User: The target is Escherichia coli tRNA-specific adenosine deaminase: FSHEYWMRHAMTLAKRAWDEREVPVGAVLVHNNRVIGEGWNRPIGRHDPTAHAEIMALRQGGLVMQNYRLIDATLYVTLEPCVMCAGAMIHSRIGRVVFGARDAKTGAAGSL

The starting antibody Fv is: VH: QVQLVQSGAEVKKPGASVKVSCKAFGYTFTYYNIHWVRQAPGQGLEWVGWIMPNDGETNYAQKFQGRVTMTRDTSISTAYMELSRLRSDDTAVYYCARAIGPHTPLDIWGQGTMVTVSS VL: DIQMTQSPSSVSASVGDRVTIACRASESIYEFLNWYQQRPGKAPQLLIYAASNLESGVPSRFSGSGSGTDFTLTINSLQPEDFATYYCQQEAKEPLTFGGGTKLEIK

Predicted structure:
Amino acid sequence: FSHEYWMRHAMTLAKRAWDEREVPVGAVLVHNNRVIGEGWNRPIGRHDPTAHAEIMALRQGGLVMQNYRLIDATLYVTLEPCVMCAGAMIHSRIGRVVFGARDAKTGAAGSL
Amino acid sequence: QVQLVQSGAEVKKPGASVKVSCKAFGYTFTYYNIHWVRQAPGQGLEWVGWIMPNDGETNYAQKFQGRVTMTRDTSISTAYMELSRLRSDDTAVYYCARAIGPHTPLDIWGQGTMVTVSS
Amino acid sequence: DIQMTQSPSSVSASVGDRVTIACRASESIYEFLNWYQQRPGKAPQLLIYAASNLESGVPSRFSGSGSGTDFTLTINSLQPEDFATYYCQQEAKEPLTFGGGTKLEIK
């Protein structure tokens, strides 16, 4: 598997966000070449300012793995994570973050 | 052991409804999606739709929109598919299958439920 | 909707043979293709995901290849338990669609 493969998967989720009239961000959490979590941006539709693609993917991954520490997992996200999502990644101990585009206004993935 | 166990075979008349159940074992039901796929006798596989058990969100193939309703009961780890206004060409085996999400492989399948629609 | 076309619709083969099954998508699905095996009277089982990756517990005699629109499933040394129907399925776009199936029969 390449980072490009997983990023394409994340982009299909970004399209779901687009179709729901959200900022088009998708995220895929991968462990041992398997998807363990998916998320797409839904803060407007969910009335939840924390319902970012990354947060949704990390939550599902923690539940699937039955562990809040995701040490050997890689998160793929279509846009550079904001400060909130970067903080969640730190707490989850994920092994790697790969992102498709830098968000100069809210991006914080560089500090991970 | 991870498995999906479905309700037994059903015989229905045209115009009736059928509700098939799918009970999850060996994993946490609300962490995964359930897809429904049907197979007419001697035919291939046809996707019906999915449900997200966590919040009850559904998405149906256009062909079934307006006739299918997917629900779940998280207290008993069970998904349901109800198909209304049955026709003879709805005769099929109906499978439930588990996936992480809408665009991931169907990794665990139920044994299937035969629904026969005959006049 | 993405149409998935499988060929051949059936094939007769002997134990030990090499069998190749083709699957074509009506538009590019990149590598978002799965293969399922269905033995007579049984539910389908996931065999290959992401075009070329074996599901856990699947024998190494199975392999998948392809990207874009053209995909193949190969069985390199056919065993008695491999006589089944094989389906490709795309997951790039809803509705999820399956190929028509390829029935592999003992000669």

Reply: All structures and binding changes here come from computational predictions, not measurements.

User: Numbering runs sequentially along each chain, with H: and L: marking heavy and light residues and target residues unprefixed. In CDR-H3, H:Ile100 rests against Val35 and Ile36 and makes a backbone hydrogen bond to Gln60. Could H:Ile100Val give a tighter hold?

Reply: No, the predicted hold stays similar, so isoleucine stays. Valine keeps all three contacts, suggesting that the extra carbon adds little.

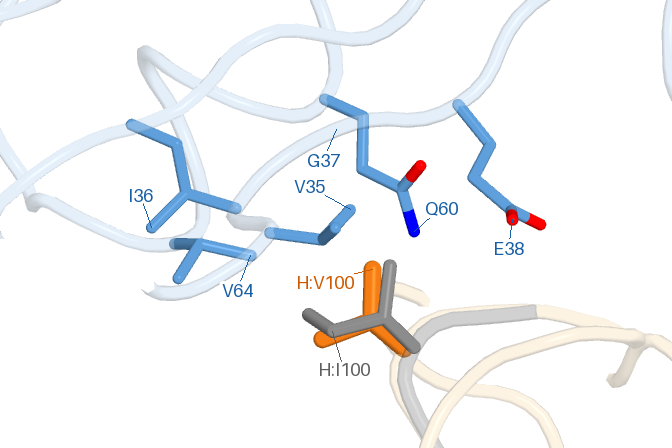
H:Ile100Val near Val35, Ile36 and Gln60, with the old side chain gray, the new one orange and target residues blue. Throughout, dashed lines are the polar contacts of just the one model drawn; the text goes by what most predictions agree on, which may be fewer bonds.

User: L:Tyr30 in CDR-L1 lies against Arg8. Does L:Tyr30Phe make the association less stable?

Reply: No, computed stability is about the same, and tyrosine stays. Phenylalanine also meets Arg8, so the ring probably matters more than the hydroxyl.

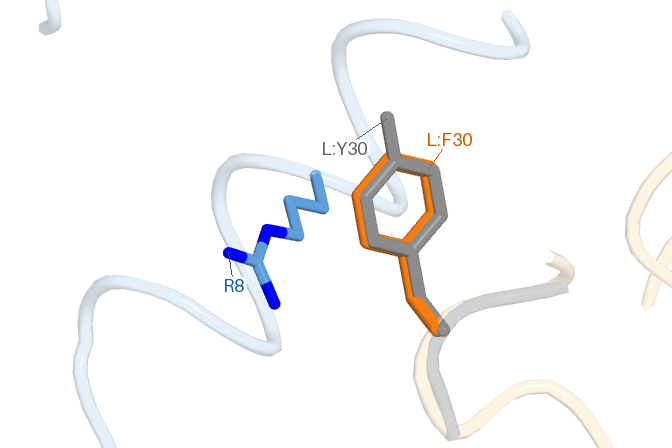
L:Tyr30Phe beside Arg8.

User: L:Ala92 in CDR-L3 only grazes Thr12. Would the L:Ala92Arg mutant lose grip?

Reply: No, its grip is predicted to tighten, making it the current lead. Arginine also just grazes Thr12, so its own contacts don't explain the gain. Elsewhere, H:His103 gains contact with Thr12 and L:Phe32 leaves Tyr5, which may reflect a small repositioning.

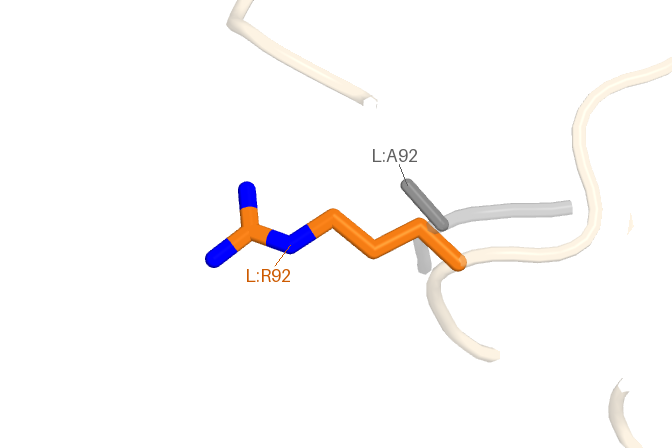
L:Ala92Arg, with no target residue close enough to draw.

User: H:His103 in CDR-H3 touches Thr12 and hydrogen-bonds to Arg16. Is H:His103Leu predicted to improve on the current lead?

Reply: No, it is a step backward, so histidine stays. Leucine only brushes His9, Thr12 and Arg16. L:Phe32 trades Thr12 for Tyr5, H:Tyr31 loses Val64, and H:Thr104 loses Glu38. This helix face probably suits a flat, polar ring that can hydrogen-bond.

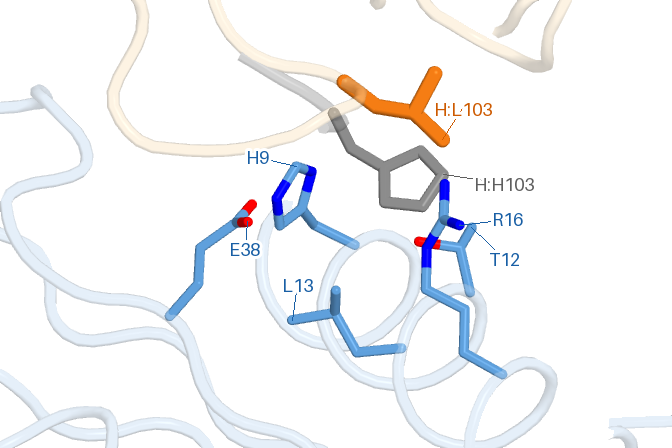
H:His103Leu near His9, Thr12 and Arg16.

User: H:Tyr32 in CDR-H1 contacts Val64, while L:Glu31 in CDR-L1 touches Tyr5 and forms a salt bridge with Arg8. Would H:Tyr32Val with L:Glu31Gln be a step backward?

Reply: No, the pair is a predicted step forward and joins the current lead. Valine scarcely reaches Val64, and glutamine keeps Tyr5 without the salt bridge. H:Thr28 gains a hydrogen bond to Gln66, and H:His103 gains Leu13 and a backbone hydrogen bond to Glu38. These may outweigh the packing lost on Trp40, Val35 and Tyr5 elsewhere, though neither mutation can be credited alone.

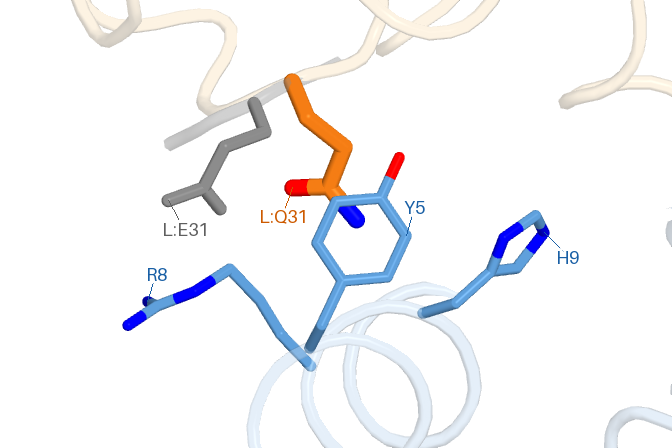
L:Glu31Gln near Tyr5, Arg8 and His9.

User: L:Tyr30 still lies against Arg8. Could L:Tyr30Arg tighten the hold?

Reply: No, the predicted hold is far looser, and the mutation is dropped. No reliable bound arrangement emerges. Replacing a ring with a positive charge beside Arg8 plausibly causes repulsion.

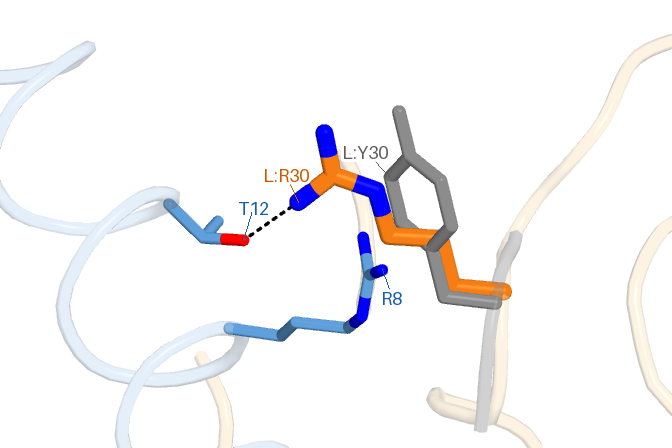
L:Tyr30Arg near Arg8 and Thr12.

User: H:Gly101 in CDR-H3 lightly touches Glu38. Does H:Gly101Ile destabilize the association?

Reply: Yes, the modelled association becomes much less stable, so glycine stays. The binder cannot be placed with confidence. The loop may lack room for a branched side chain, or need glycine's backbone freedom.

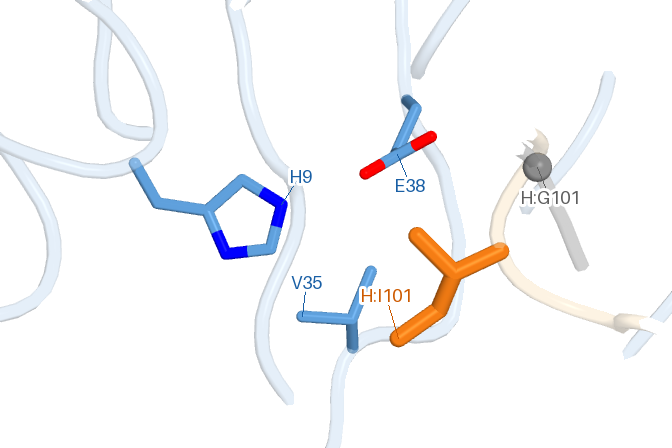
H:Gly101Ile laid onto the earlier design's pose, near His9, Val35 and Glu38.

User: H:Glu57 in CDR-H2 forms salt bridges with Arg42 and Arg46, close to the like-charged Glu20. H:Asp107 in CDR-H3 pairs with Arg34. Would a mutant with H:Glu57Gln and H:Asp107Tyr lose grip?

Reply: Yes, its grip is expected to loosen greatly, so both acids stay. Glutamine hydrogen-bonds to Arg42 and tyrosine leans on Arg34, but their salt bridges are gone. Among other shifts, H:His103 loses His9 and Leu13. Lost charge pairing is the likely cause, with each mutation's share unknown.

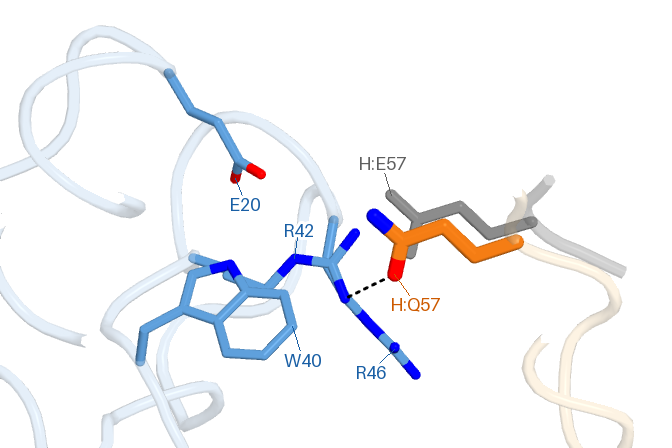
H:Glu57Gln near Glu20, Arg42 and Arg46.

User: H:Asp55 in CDR-H2 forms a salt bridge with Arg46. H:Ile100 now touches Gln60 and Val64, keeping its backbone hydrogen bond. Is H:Asp55Ile with H:Ile100Pro a predicted improvement?

Reply: No, it is a large step backward, and neither is kept. There is no trustworthy pose to inspect. Isoleucine cannot pair with Arg46, while proline restricts the backbone and removes its amide hydrogen, so either could be responsible.

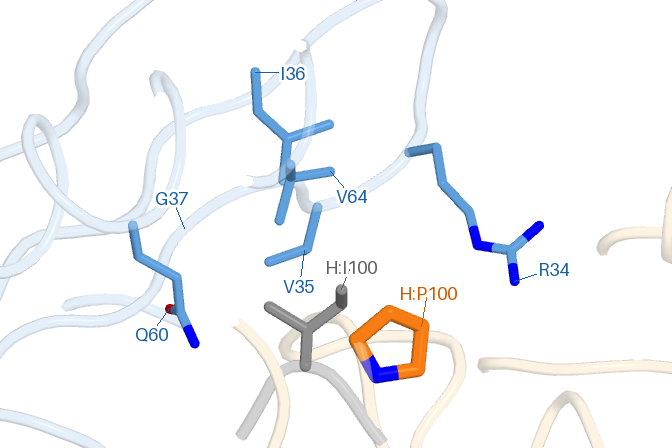
H:Ile100Pro laid onto the earlier design's pose, near Val35, Gln60 and Val64.

User: H:Thr104 in CDR-H3 sits against Val35 and Glu38. Would H:Thr104Asn set the binder back?

Reply: Yes, predicted binding worsens sharply, so threonine stays. The new contacts are uncertain, but asparagine lacks the branched shape and methyl group that probably suit Val35 on the target's strand.

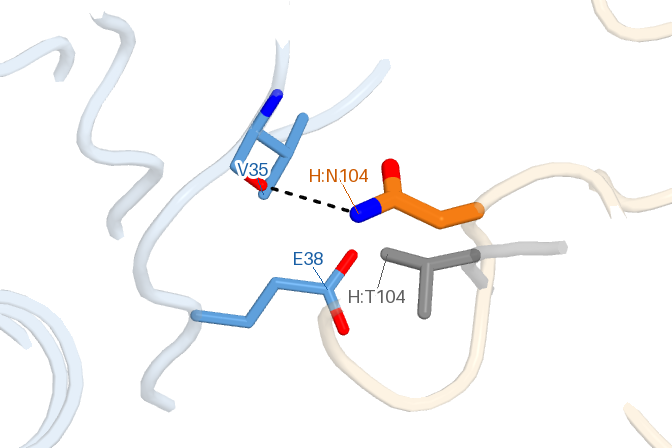
H:Thr104Asn beside Val35 and Glu38.

User: H:Pro105 in CDR-H3 just brushes Arg34. Could H:Pro105Tyr give a tighter hold?

Reply: No, the computed hold is much looser, and proline stays. No dependable complex emerges. So faint a contact hardly explains the loss, but proline may shape the loop, or tyrosine may be too large.

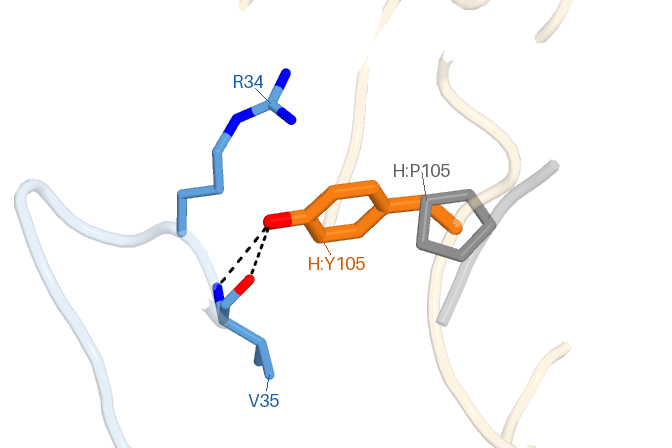
H:Pro105Tyr near Arg34 and Val35.

User: H:Pro102 in CDR-H3 nestles against Arg16 and Trp40. Does H:Pro102Arg make the association less stable?

Reply: Yes, predicted stability falls steeply, and the current lead stands. The pose is unresolved. Arginine likely sacrifices a compact fit against Trp40 while bringing positive charge toward Arg16.

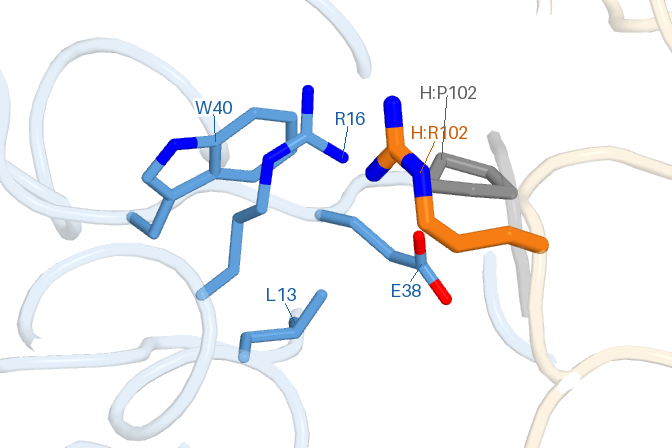
H:Pro102Arg near Arg16, Glu38 and Trp40.

User: Back at H:Gly101, with its faint Glu38 contact, would the H:Gly101Ala mutant lose grip?

Reply: Yes, its modelled grip loosens greatly, so alanine is rejected. Even one methyl group leaves no convincing pose, which suggests very tight space or a backbone shape that favors glycine.

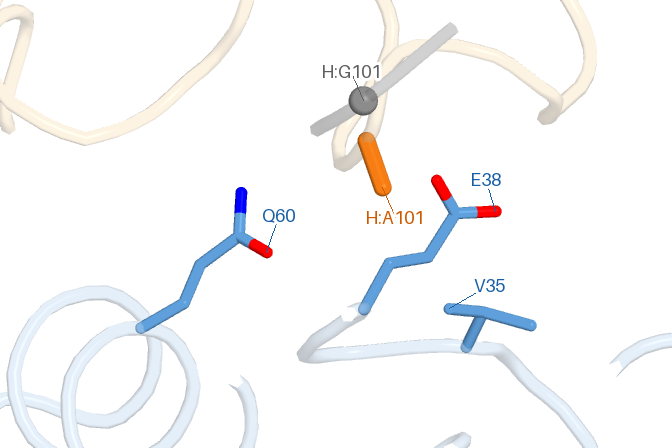
H:Gly101Ala near Val35, Glu38 and Gln60.

User: H:Asp55 pairs with Arg46, and L:Phe32 in CDR-L1 lies against His9 and Thr12. Is H:Asp55Tyr with L:Phe32Leu expected to improve on the current lead?

Reply: No, it is a major predicted setback, and both are discarded. The binder's placement is unclear. Losing the acid, the aromatic ring against the helix, or both could account for it.

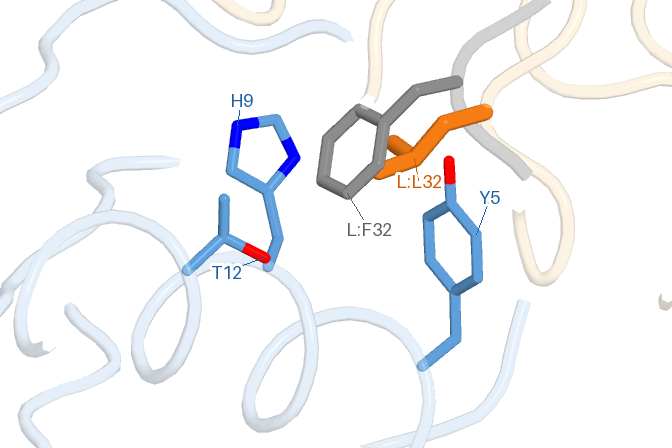
L:Phe32Leu near Tyr5, His9 and Thr12.

User: L:Gln31 touches Tyr5. Would L:Gln31Arg be a step backward?

Reply: No, the prediction is more like standing still, so glutamine stays. Arginine keeps the Tyr5 contact, while L:Tyr30 gains Tyr5 and L:Ala50 gains Phe1. Either long polar side chain apparently serves here.

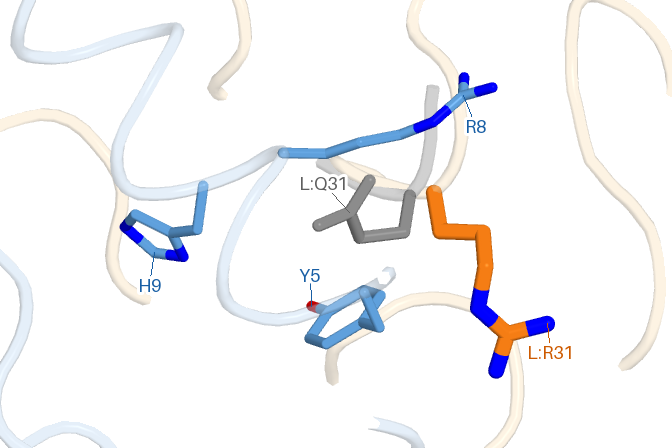
L:Gln31Arg near Tyr5, Arg8 and His9.

User: Could L:Tyr30Lys, replacing the ring against Arg8, tighten the hold?

Reply: No, a far looser hold is predicted, and tyrosine stays. As with arginine, no credible pose emerges. Since phenylalanine is tolerated, this position seems to prefer an aromatic ring to a positive charge.

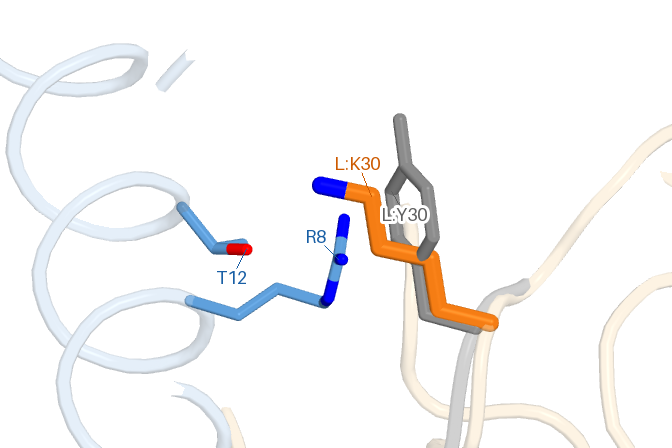
L:Tyr30Lys laid onto the earlier design's pose, near Arg8 and Thr12.

User: Does H:Gly101Tyr, at the glycine grazing Glu38, destabilize the association?

Reply: Yes, computed stability drops heavily, and glycine is retained. The binding geometry is again uncertain. With alanine, isoleucine and tyrosine faring alike, the problem is probably having a side chain at all.

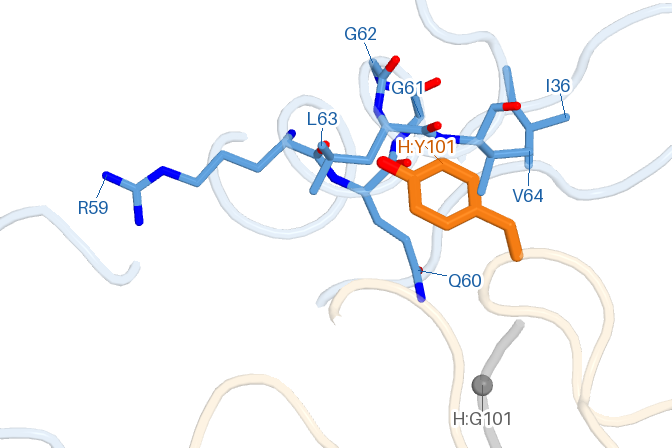
H:Gly101Tyr laid onto the earlier design's pose, near Ile36, Gln60 and Val64.

User: H:Tyr31 in CDR-H1 rests on Leu63 and hydrogen-bonds to Gln60 through its backbone. Would the H:Tyr31Gly mutant lose grip?

Reply: No, its predicted grip tightens greatly, making it the current lead. Glycine gives up Leu63 but keeps the Gln60 bond. H:Thr28 gains a hydrogen bond to the Leu63 backbone, H:Met52 regains Trp40, and H:Ile100 regains Val35. Removing the bulky ring may let the heavy-chain loops settle closer.

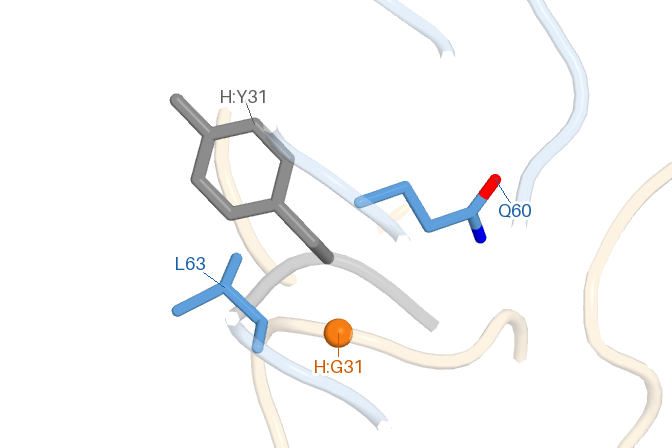
H:Tyr31Gly near Gln60 and Leu63.

User: Which design comes out best overall?

Reply: The one carrying H:Tyr31Gly, H:Tyr32Val, L:Glu31Gln and L:Ala92Arg. It is predicted to bind far better than the start, with a confidently modelled interface.

Its sequence is: VH: QVQLVQSGAEVKKPGASVKVSCKAFGYTFTGVNIHWVRQAPGQGLEWVGWIMPNDGETNYAQKFQGRVTMTRDTSISTAYMELSRLRSDDTAVYYCARAIGPHTPLDIWGQGTMVTVSS VL: DIQMTQSPSSVSASVGDRVTIACRASESIYQFLNWYQQRPGKAPQLLIYAASNLESGVPSRFSGSGSGTDFTLTINSLQPEDFATYYCQQERKEPLTFGGGTKLEIK

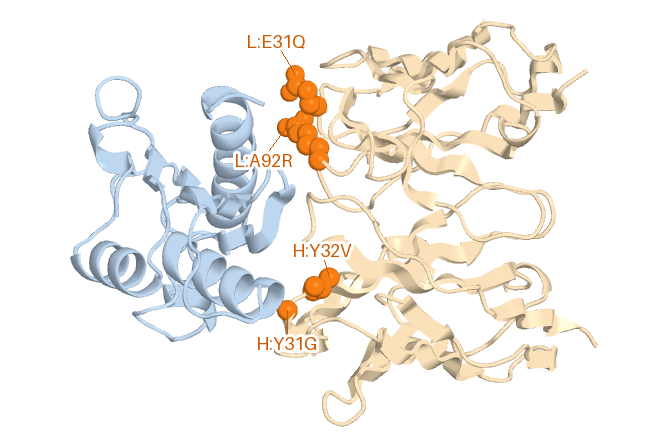
The final complex, with the target pale blue, the binder pale orange and side chains that differ from the start as orange spheres.

User: What does this target want from a binder?

Reply: The predictions favor a closely fitted CDR-H3. That means a branched hydrophobic residue at H:100 against Val35 and Ile36, glycine at H:101, and prolines at H:102 and H:105. H:His103 supplies a polar ring against the helix bearing Thr12 and Arg16, and H:Thr104 fits against Val35 and Glu38.

Around that core, they favor acids facing the target's arginines: H:Asp55 and H:Glu57 at the Arg42 and Arg46 patch, L:Glu55 at Arg34, and L:Glu94 at Arg16, although none is tested alone. Aromatic rings appear to suit L:30 and, less certainly, L:32. L:31 accepts glutamine or arginine, and arginine beats alanine at L:92. In CDR-H1, glycine at H:31 is favored, with hydrogen bonds tying the loop to Gln60, Leu63 and Gln66.

The predictions argue against a side chain at H:101, positive charge at L:30 or H:102, a bulky tyrosine at H:31, and stripping away the heavy chain's salt bridges.